# Mutating an antibody Fv against SpoVG

The target is the bacterial putative septation protein SpoVG: MEITDVRVRKLTNTGKMRALVSVTLDDAFVVHDIKVIEGEKGLFIAMPSRKASDGIFRDIAHPINTETRNIMQKLILDSYIKSLDEPDDVVTSSKEAEKVEVLV

The starting antibody Fv is: VH: EVQLVESGGGLVQPGGSLRLSCAASGFNIIYVYIHWVRQAPGKGLEWIGEIDADKGTANVHEKFKDRFTISVDKAKNSAYLQMNSLRAEDTAVYYCTRTYKYVPPYLQRTVWGQGTLVTVSS VL: DIQLTQSPSSLSASVGDRVTITCRASESIIDDGDNYLQWYQQKPGKAPKLLIYAASILQSGVPSRFSGSGSGTDFTLTISSLQPEDFATYYCQQFYSPWTFGQGTKLEIK

Computed backbone of the complex, before any changes:
């Protein structure tokens, strides 16, 4: 399994959540709504989740081992850092800087 | 193009004051710490202090706290070094540089300006 | 303040030589497996240029003859085959605490 694209949308004025991220796997499958979050020990990623009927949030998609989580986090955080050198209203792509007008 | 440009250096008499500017372009200053570093002629690098450009909170080294102040103007995407009671030993090239906030060391990279010369001489 | 001591303070070497510069921190600058150490190259009249971050990661655009190693308190910068353009002063820098720099190592090419 190879991460073939990372797309970053920076967020402003949303507290601890710094970005929304989409990750493409093997040029074939995308996971949306991965979050870059400011924590006590620095930035970390959170997988997309859904609130279940019992009120608990559960991940819709997640890495199943520590090696995969670490690789994913490193690539996503690197892409987030690169996005800081772009305008705040641009979605950035790890394949190539891509300027897209985003209506949010 | 990520760039930092220092300005405001020049010749000043001992006891005088000078304000240096660090203008950032190609990124929003609120994402970073801005650091000031100086280098006396023929000498090594000396850290003066840093500022969180979003919060406006500065940390100036004890050596300089009584004479130097670091500030930021977010609207101008710029940081400043106010230097008071200048002495001959403050003669140096003054650099600004940035670091990202909240990142681990394996993602921490710096960008430097080209520096501005301050000469303190009677 | 965490003191960084570089060795040697200066050295002279020939093109093609392997060059090693050491940096010793007065206290450990590692946290959660990450070393808070960077290496810089500075040529006369120029700003410092980042070579190595996290003790061992090569900055983009830096030639592969440069490498960094070490952990905790003892760090090494190596140039595997010295080139004429490598004439410069080299600094280590820590950011585990308020920044400090090593005193510098001036590399002269014979």
């Amino acid at each position: 399994m190879e991460i073939t694209d990372v797309r970053v949308r920076k967020l402003t004025n949303t507290g601890k959540m710094r970005a929304l991220v989409s990750v493409t796997l093997d040029d074939a499958f995308v996971v949306h709504d991965i979050k870059v979050i400011e924590g006590e020990k620095g930035l970390f990623i959170a997988m997309p989740s859904r609130k279940a009927s019992d009120g608990i949030f559960r991940d819709i998609a997640h890495p199943i081992n520590t090696e995969t989580r670490n690789i994913m986090q490193k690539l996503i955080l690197d892409s987030y850092i690169k996005s800081l050198d772009e305008p705040d209203d641009v979605v950035t792509s790890s394949k190539e800087a891509e300027k897209v007008e985003v209506l949010v | 193009e990520v760039q930092l440009v220092e300005s405001g250096g020049g010749l000043v008499q001992p006891g005088g004051s000078l304000r240096l500017s660090c203008a950032a372009s190609g990124f929003n200053i609120i994402y970073v710490y801005i650091h000031w570093v100086r280098q006396a002629p023929g000498k090594g690098l000396e850290w003066i202090g840093e500022i969180d450009a979003d919060k406006g909170t500065a940390n100036v080294h004890e050596k300089f706290k009584d004479r130097f102040t670091i500030s930021v103007d977010k609207a101008k995407n710029s940081a400043y070094l106010q230097m008071n009671s200048l002495r001959a030993e403050d003669t140096a090239v003054y650099y600004c540089t940035r670091t990202y906030k909240y990142v681990p060391p394996y993602l921490q990279r710096t960008v430097w300006g080209q520096g501005t010369l301050v000469t303190v001489s009677s | 303040d965490i003191q960084l001591t570089q060795s040697p303070s200066s050295l002279s070497a020939s093109v093609g030589d392997r060059v090693t510069i050491t940096c010793r921190a007065s206290e450990s600058i590692i946290d959660d497996g990450d070393n808070y150490l960077q290496w810089y190259q500075q040529k006369p009249g120029k700003a410092p240029k980042l070579l190595i971050y996290a003790a061992s990661i090569l900055q983009s655009g830096v030639p592969s003859r440069f490498s960094g190693s070490g952990s905790g308190t003892d760090f090494t910068l190596t140039i595997s085959s010295l080139q004429p353009e490598d004439f410069a002063t080299y600094y280590c820098q820590q950011f585990y605490s308020p920044w400090t720099f090593g005193q510098g190592t001036k590399l002269e090419i014979k």

Residues are numbered sequentially along each chain, not by an antibody scheme. Every structure here, and every effect of a mutation on binding, is computed rather than measured.

The target site includes a helix bearing hydrophobic L77, I81 and L84 among charged K74, D78 and D85. Nearby lie strand residues R18, E38 and L43 and loop residue D88. The starting Fv engages the site through its heavy chain, mainly CDR-H3.

## Heavy-chain Y31H and D54E

Heavy-chain Y31, in CDR-H1, rests against target L84 and D88 and hydrogen-bonds to the latter. D54, in CDR-H2, has no steady partner. The double mutant is predicted to stabilize the complex and becomes the running best.

H31 keeps the tyrosine's contacts, while E54 forms a salt bridge with target R18, probably because glutamate reaches one methylene farther. Heavy-chain N28 gains a hydrogen bond to target D88, although heavy-chain R109 loses its salt bridge to target D78. Either mutation could supply the gain.

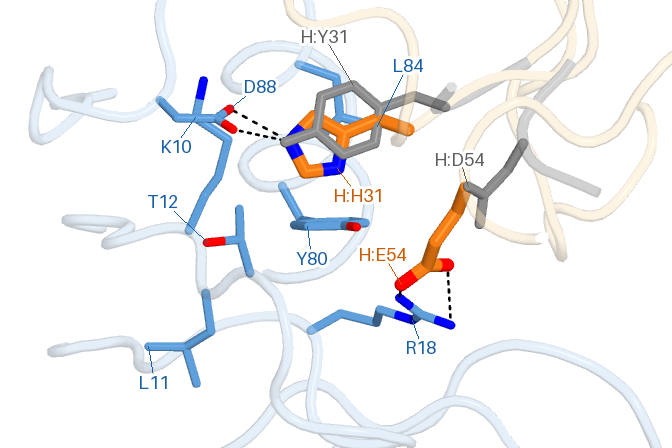
Heavy-chain Y31H and D54E near target R18, L84 and D88, with old side chains gray, new ones orange and target residues blue. In every panel, a dashed line is a polar contact in that particular model; some don't hold up in repeat predictions, and the text doesn't count them.

## Heavy-chain Y102G and light-chain Q59E

Heavy-chain Y102, in CDR-H3, lies against target E38, G42 and L43, hydrogen-bonding to E38 and, backbone to backbone, to L43. Light-chain Q59 makes no lasting contact. The mutant ranks higher, and both mutations carry forward.

G102 retains only the backbone bond, and E59 finds no partner. The ring appears dispensable; glycine may let the loop settle more easily, though its effect is not isolated.

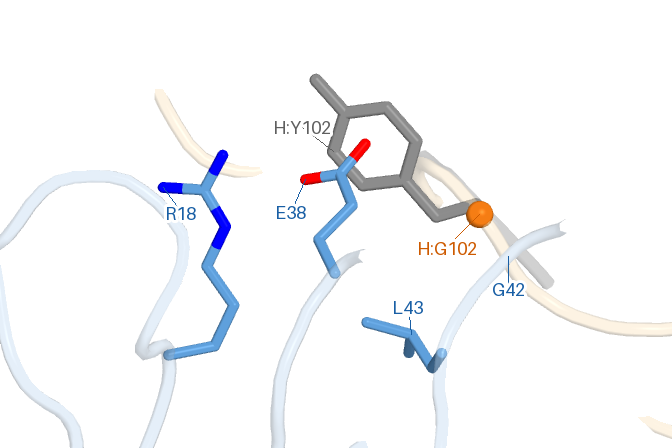
Heavy-chain Y102G beside target E38, G42 and L43.

## Heavy-chain K101R and light-chain I30S

Heavy-chain K101, in CDR-H3, sits near the like charge of target R18, while light-chain I30 is off the interface. The ranking is essentially unchanged, so the running best stays.

R101 adds a salt bridge to target E38 but remains close to R18. The new ion pair may barely repay the cost of shedding water.

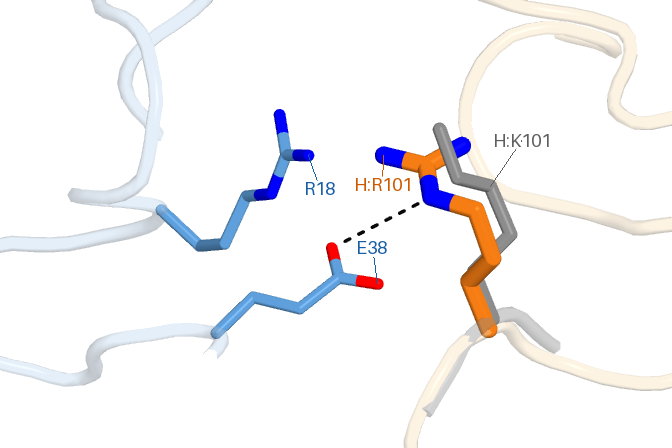
Heavy-chain K101R with target R18 and E38.

## Heavy-chain H31Y and light-chain I30S

Heavy-chain H31 contacts target L84 and hydrogen-bonds to D88; light-chain I30 has no partner. This mutant ranks lower and is set aside.

Y31 keeps those contacts and also reaches target K10, but heavy-chain I30 loses its contact with target T12. Since I30S also appears in the preceding neutral mutant, tyrosine is the likelier cause, perhaps because its larger ring shifts CDR-H1.

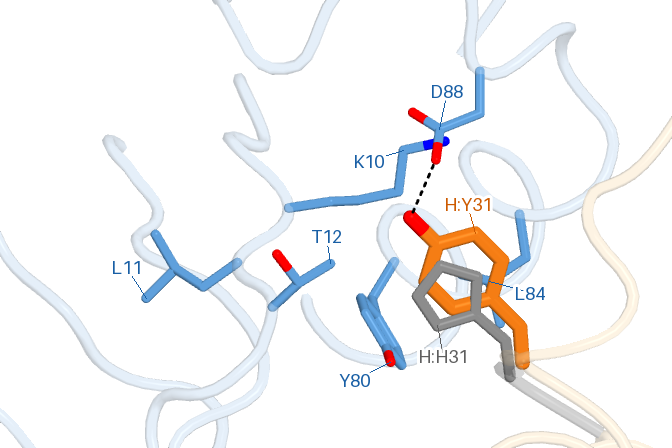
Heavy-chain H31Y among target K10, T12, L84 and D88.

## Heavy-chain H31Y, E54D and G102Y

These mutations restore the starting heavy chain. In the running best, H31 meets target L84 and D88, E54 pairs with target R18, and G102 bonds to the backbone of target L43. The reversion is predicted to destabilize the complex greatly and is discarded.

Y102 recovers its side-chain contacts, but the R18 salt bridge and the contact with target T12 disappear. Light-chain Q59E is still present, which suggests that the earlier gains depend on the heavy-chain mutations as a group.

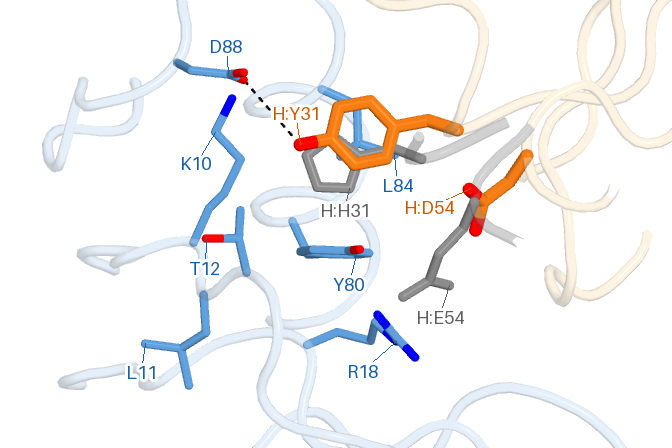
Heavy-chain H31Y and E54D near target T12, R18, L84 and D88.

## Heavy-chain H31Y and T110I, light-chain S56D

Of the replaced residues, only heavy-chain H31 steadily touches the target, at L84 and D88. The mutant ranks far lower and is not kept.

Y31 retains L84 but loses D88, and the target T12 contact is again absent. A disturbed CDR-H1 could contribute, as could indirect effects of heavy-chain I110 and light-chain D56, neither of which gains a partner.

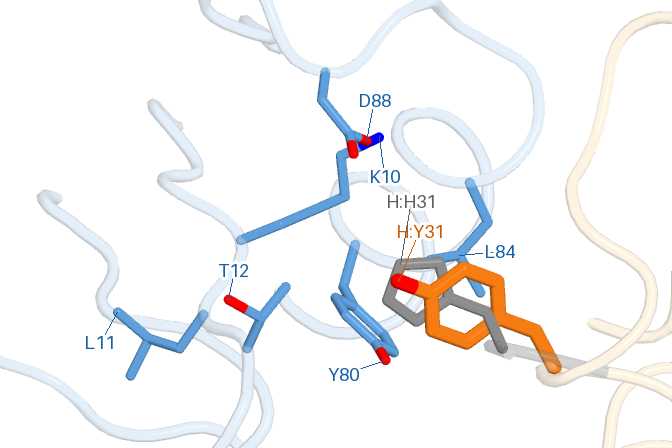
Heavy-chain H31Y with target T12, L84 and D88.

## Heavy-chain G26M, Y100E and L107G

G26, in CDR-H1, grazes target D85 and E86. In CDR-H3, Y100 covers target I81 and L84 and hydrogen-bonds to D85, while L107 lies across target L77, D78 and I81. Ranking far lower, the mutant is dropped.

It cannot be placed reliably on the target, so its contacts are unknown. Plausibly, it strips hydrophobic cover from the helix while bringing a negative charge near target D85.

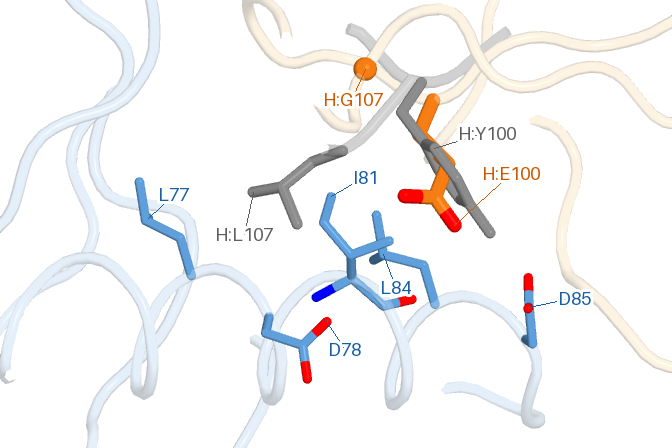
Heavy-chain Y100E and L107G, overlaid on the earlier pose, with target L77, D78, I81, L84 and D85.

## Heavy-chain H31Y and T99Y

H31 engages target L84 and D88, whereas T99, in CDR-H3, has no regular partner. The pair is predicted to destabilize the complex substantially, and the running best stands.

Y31 holds only L84, and Y99 adds no contact. Heavy-chain N28 loses its hydrogen bond to target D88, and heavy-chain I30 leaves target T12, again suggesting that added bulk displaces CDR-H1.

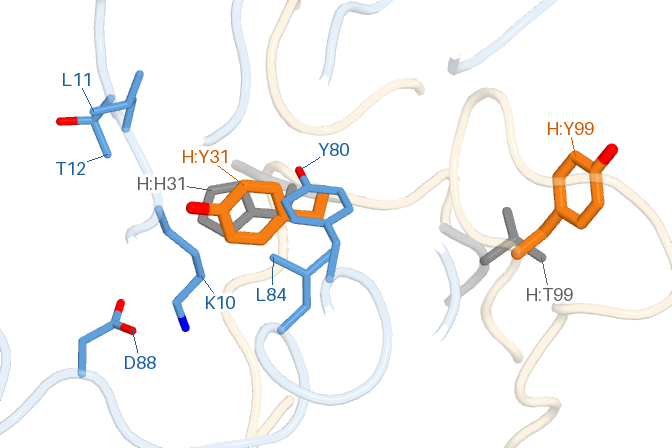
Heavy-chain H31Y and T99Y with target T12, L84 and D88.

## Heavy-chain N28G, Y100V and Y106L

N28 hydrogen-bonds to target D88, Y100 engages target I81, L84 and D85, and Y106 brushes target K74. The mutant ranks far lower and is rejected.

No dependable pose emerges. Glycine and valine cannot make the side-chain hydrogen bonds of the residues they replace, and valine offers less surface to the helix, so several losses may combine.

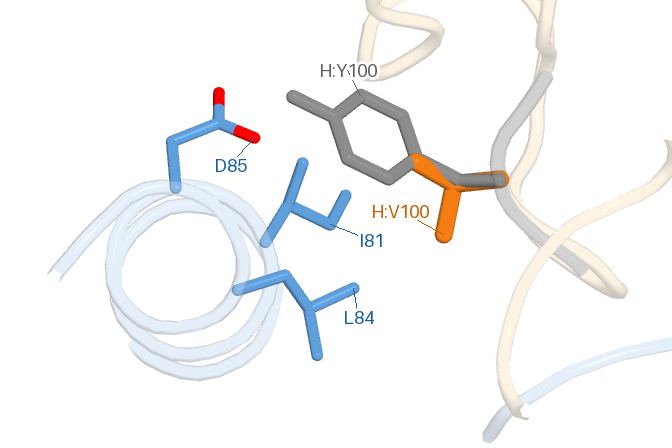
Heavy-chain Y100V beside target I81, L84 and D85.

## Heavy-chain F27Y and R109F

Both original residues make only glancing contact, F27 with target L84 and D85, and R109 with target I81. A large destabilization is predicted, so neither mutation is kept.

The mutant's placement is uncertain, and such light contacts do not explain the loss.

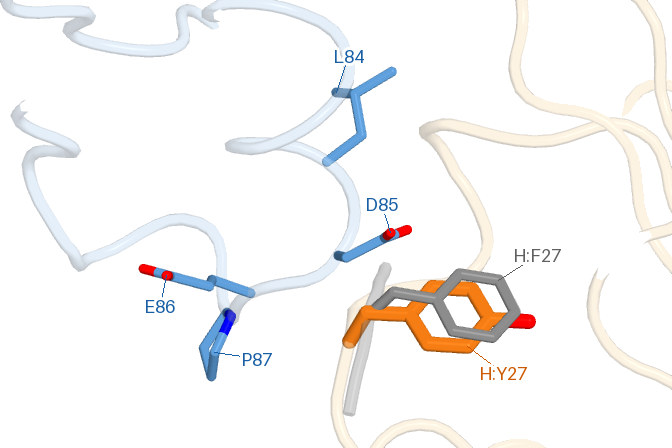
Heavy-chain F27Y, overlaid on the earlier pose, near target L84, D85, E86 and P87.

## Heavy-chain V32A and K101R, light-chain S97T

Heavy-chain K101 lies near target R18. Neither V32, in CDR-H1, nor S97, in CDR-L3, steadily meets the target. The mutant ranks higher and becomes the running best.

R101 again forms a salt bridge with target E38, and heavy-chain Y100 gains a hydrogen bond to the backbone of target L84. However, heavy-chain E54 nears the like charge of E38, and the target T12 contact is lost, so that contact appears inessential. Because K101R brings no gain in its earlier pairing, A32 or T97 may help indirectly by adjusting the loops.

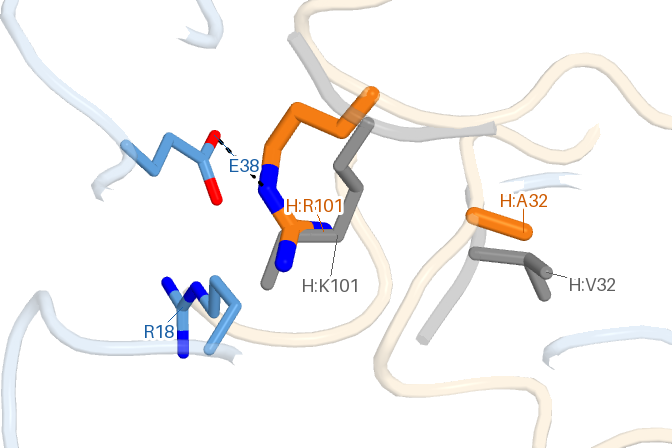
Heavy-chain K101R and V32A with target R18 and E38.

## Heavy-chain G102N and L107F

G102 makes the backbone bond to target L43, and L107 rests on target L77, D78 and I81. This mutant ranks far lower and goes no further.

N102 hydrogen-bonds to target E38 and the backbone of G39 but gives up L43, while F107 keeps leucine's partners. Losing the backbone pairing may be costly, or the larger ring may fit poorly.

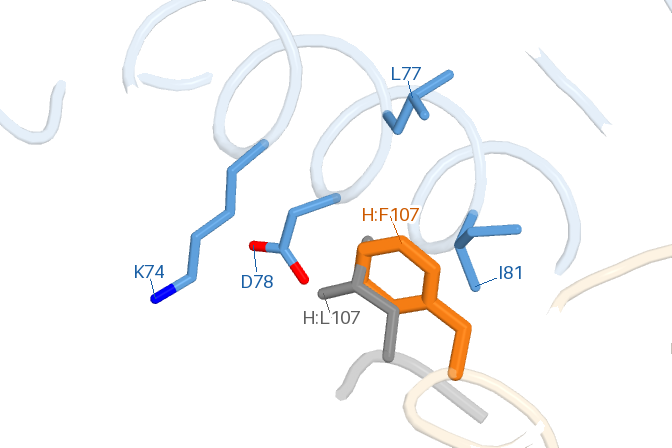
Heavy-chain L107F against target K74, L77, D78 and I81.

## Heavy-chain V103L and R109V

In CDR-H3, V103 touches target I81, and R109 has no steady partner. The mutations are predicted to destabilize the complex sharply and are not retained.

L103 still meets I81, but heavy-chain Y100, Y106 and L107 lose contact with target I81, K74 and D78, respectively. Either substitution might unseat the loop from the helix.

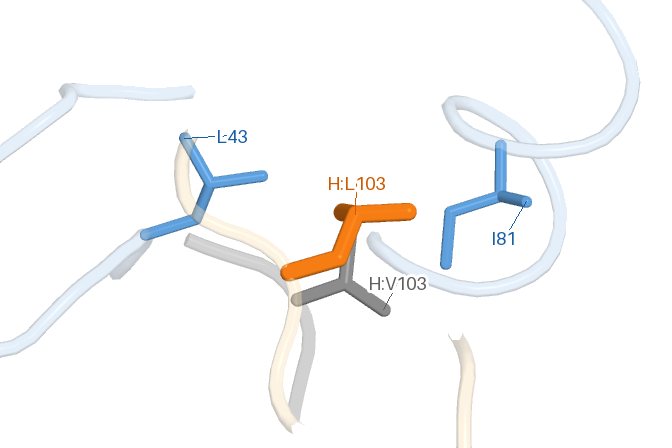
Heavy-chain V103L with target L43 and I81.

## Heavy-chain T110I, light-chain D31K and P98G

None of these CDR residues contacts the target consistently. The mutant ranks about level with the running best, which stays in place.

Light-chain K31 just reaches target K41, heavy-chain R109 settles against target I81 and K82, and heavy-chain Y100 adds packing against target D85. These additions seem to bring little net benefit.

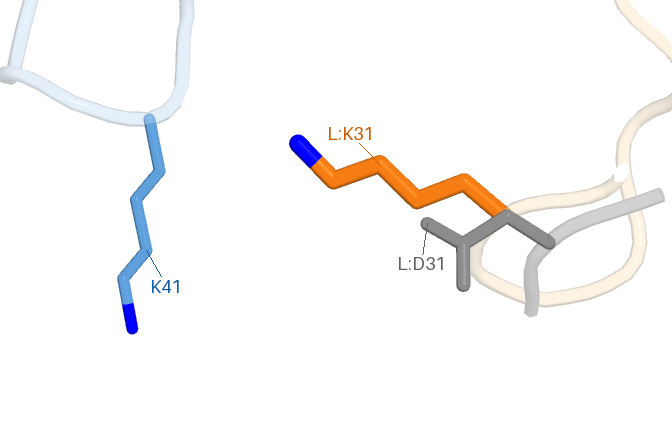
Light-chain D31K near target K41.

## Heavy-chain F27M and Y100D

F27 skims target L84 and D85. Y100 covers target I81 and L84 and hydrogen-bonds to D85 and the L84 backbone. The mutant ranks far lower and is discarded.

Its pose is unresolved. Aspartate probably suits this hydrophobic patch and its acidic edge poorly, although F27M may also contribute.

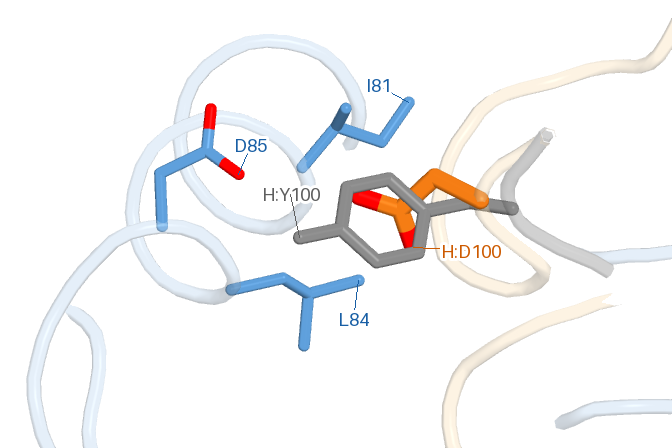
Heavy-chain Y100D, overlaid on the earlier pose, with target I81, L84 and D85.

## The final design and what SpoVG favors

The best design overall ranks far higher than the start. It carries heavy-chain Y31H, V32A, D54E, K101R and Y102G with light-chain Q59E and S97T, and its interface is predicted with confidence.

Its sequence is: VH: EVQLVESGGGLVQPGGSLRLSCAASGFNIIHAYIHWVRQAPGKGLEWIGEIDAEKGTANVHEKFKDRFTISVDKAKNSAYLQMNSLRAEDTAVYYCTRTYRGVPPYLQRTVWGQGTLVTVSS VL: DIQLTQSPSSLSASVGDRVTITCRASESIIDDGDNYLQWYQQKPGKAPKLLIYAASILESGVPSRFSGSGSGTDFTLTISSLQPEDFATYYCQQFYTPWTFGQGTKLEIK

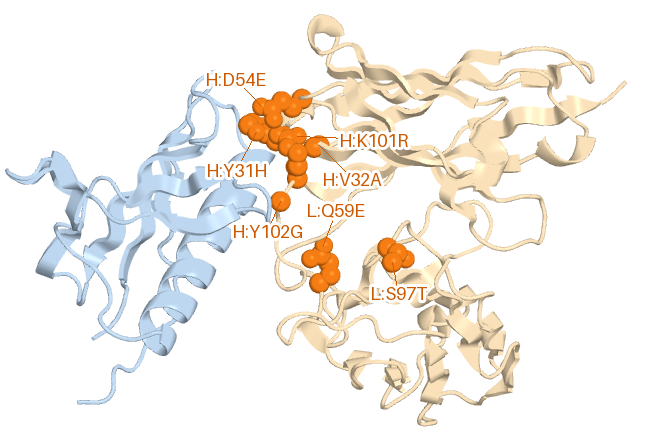
The final complex, with the target pale blue, the binder pale orange and side chains that differ from the start as orange spheres.

The predictions favor hydrophobic cover for target L77, I81 and L84, supplied by aromatic Y100 and aliphatic V103 and L107 of the heavy chain. Around this core, heavy-chain N28 hydrogen-bonds to target D88, and heavy-chain E54, R98 and R101 pair with target R18, D85 and E38, respectively. They also favor compact histidine at heavy-chain 31, and glycine at 102 with its backbone bonded to target L43.

On the heavy chain, the predictions argue against tyrosine at 31, small or acidic residues at 100, added bulk at 102 or 103, and replacing F27, L107 or R109. Each warning rests on combined mutations, so individual blame remains an inference. Added contacts alone do not ensure a higher ranking; preserving the fit of CDR-H3 against helix and strand appears to matter more.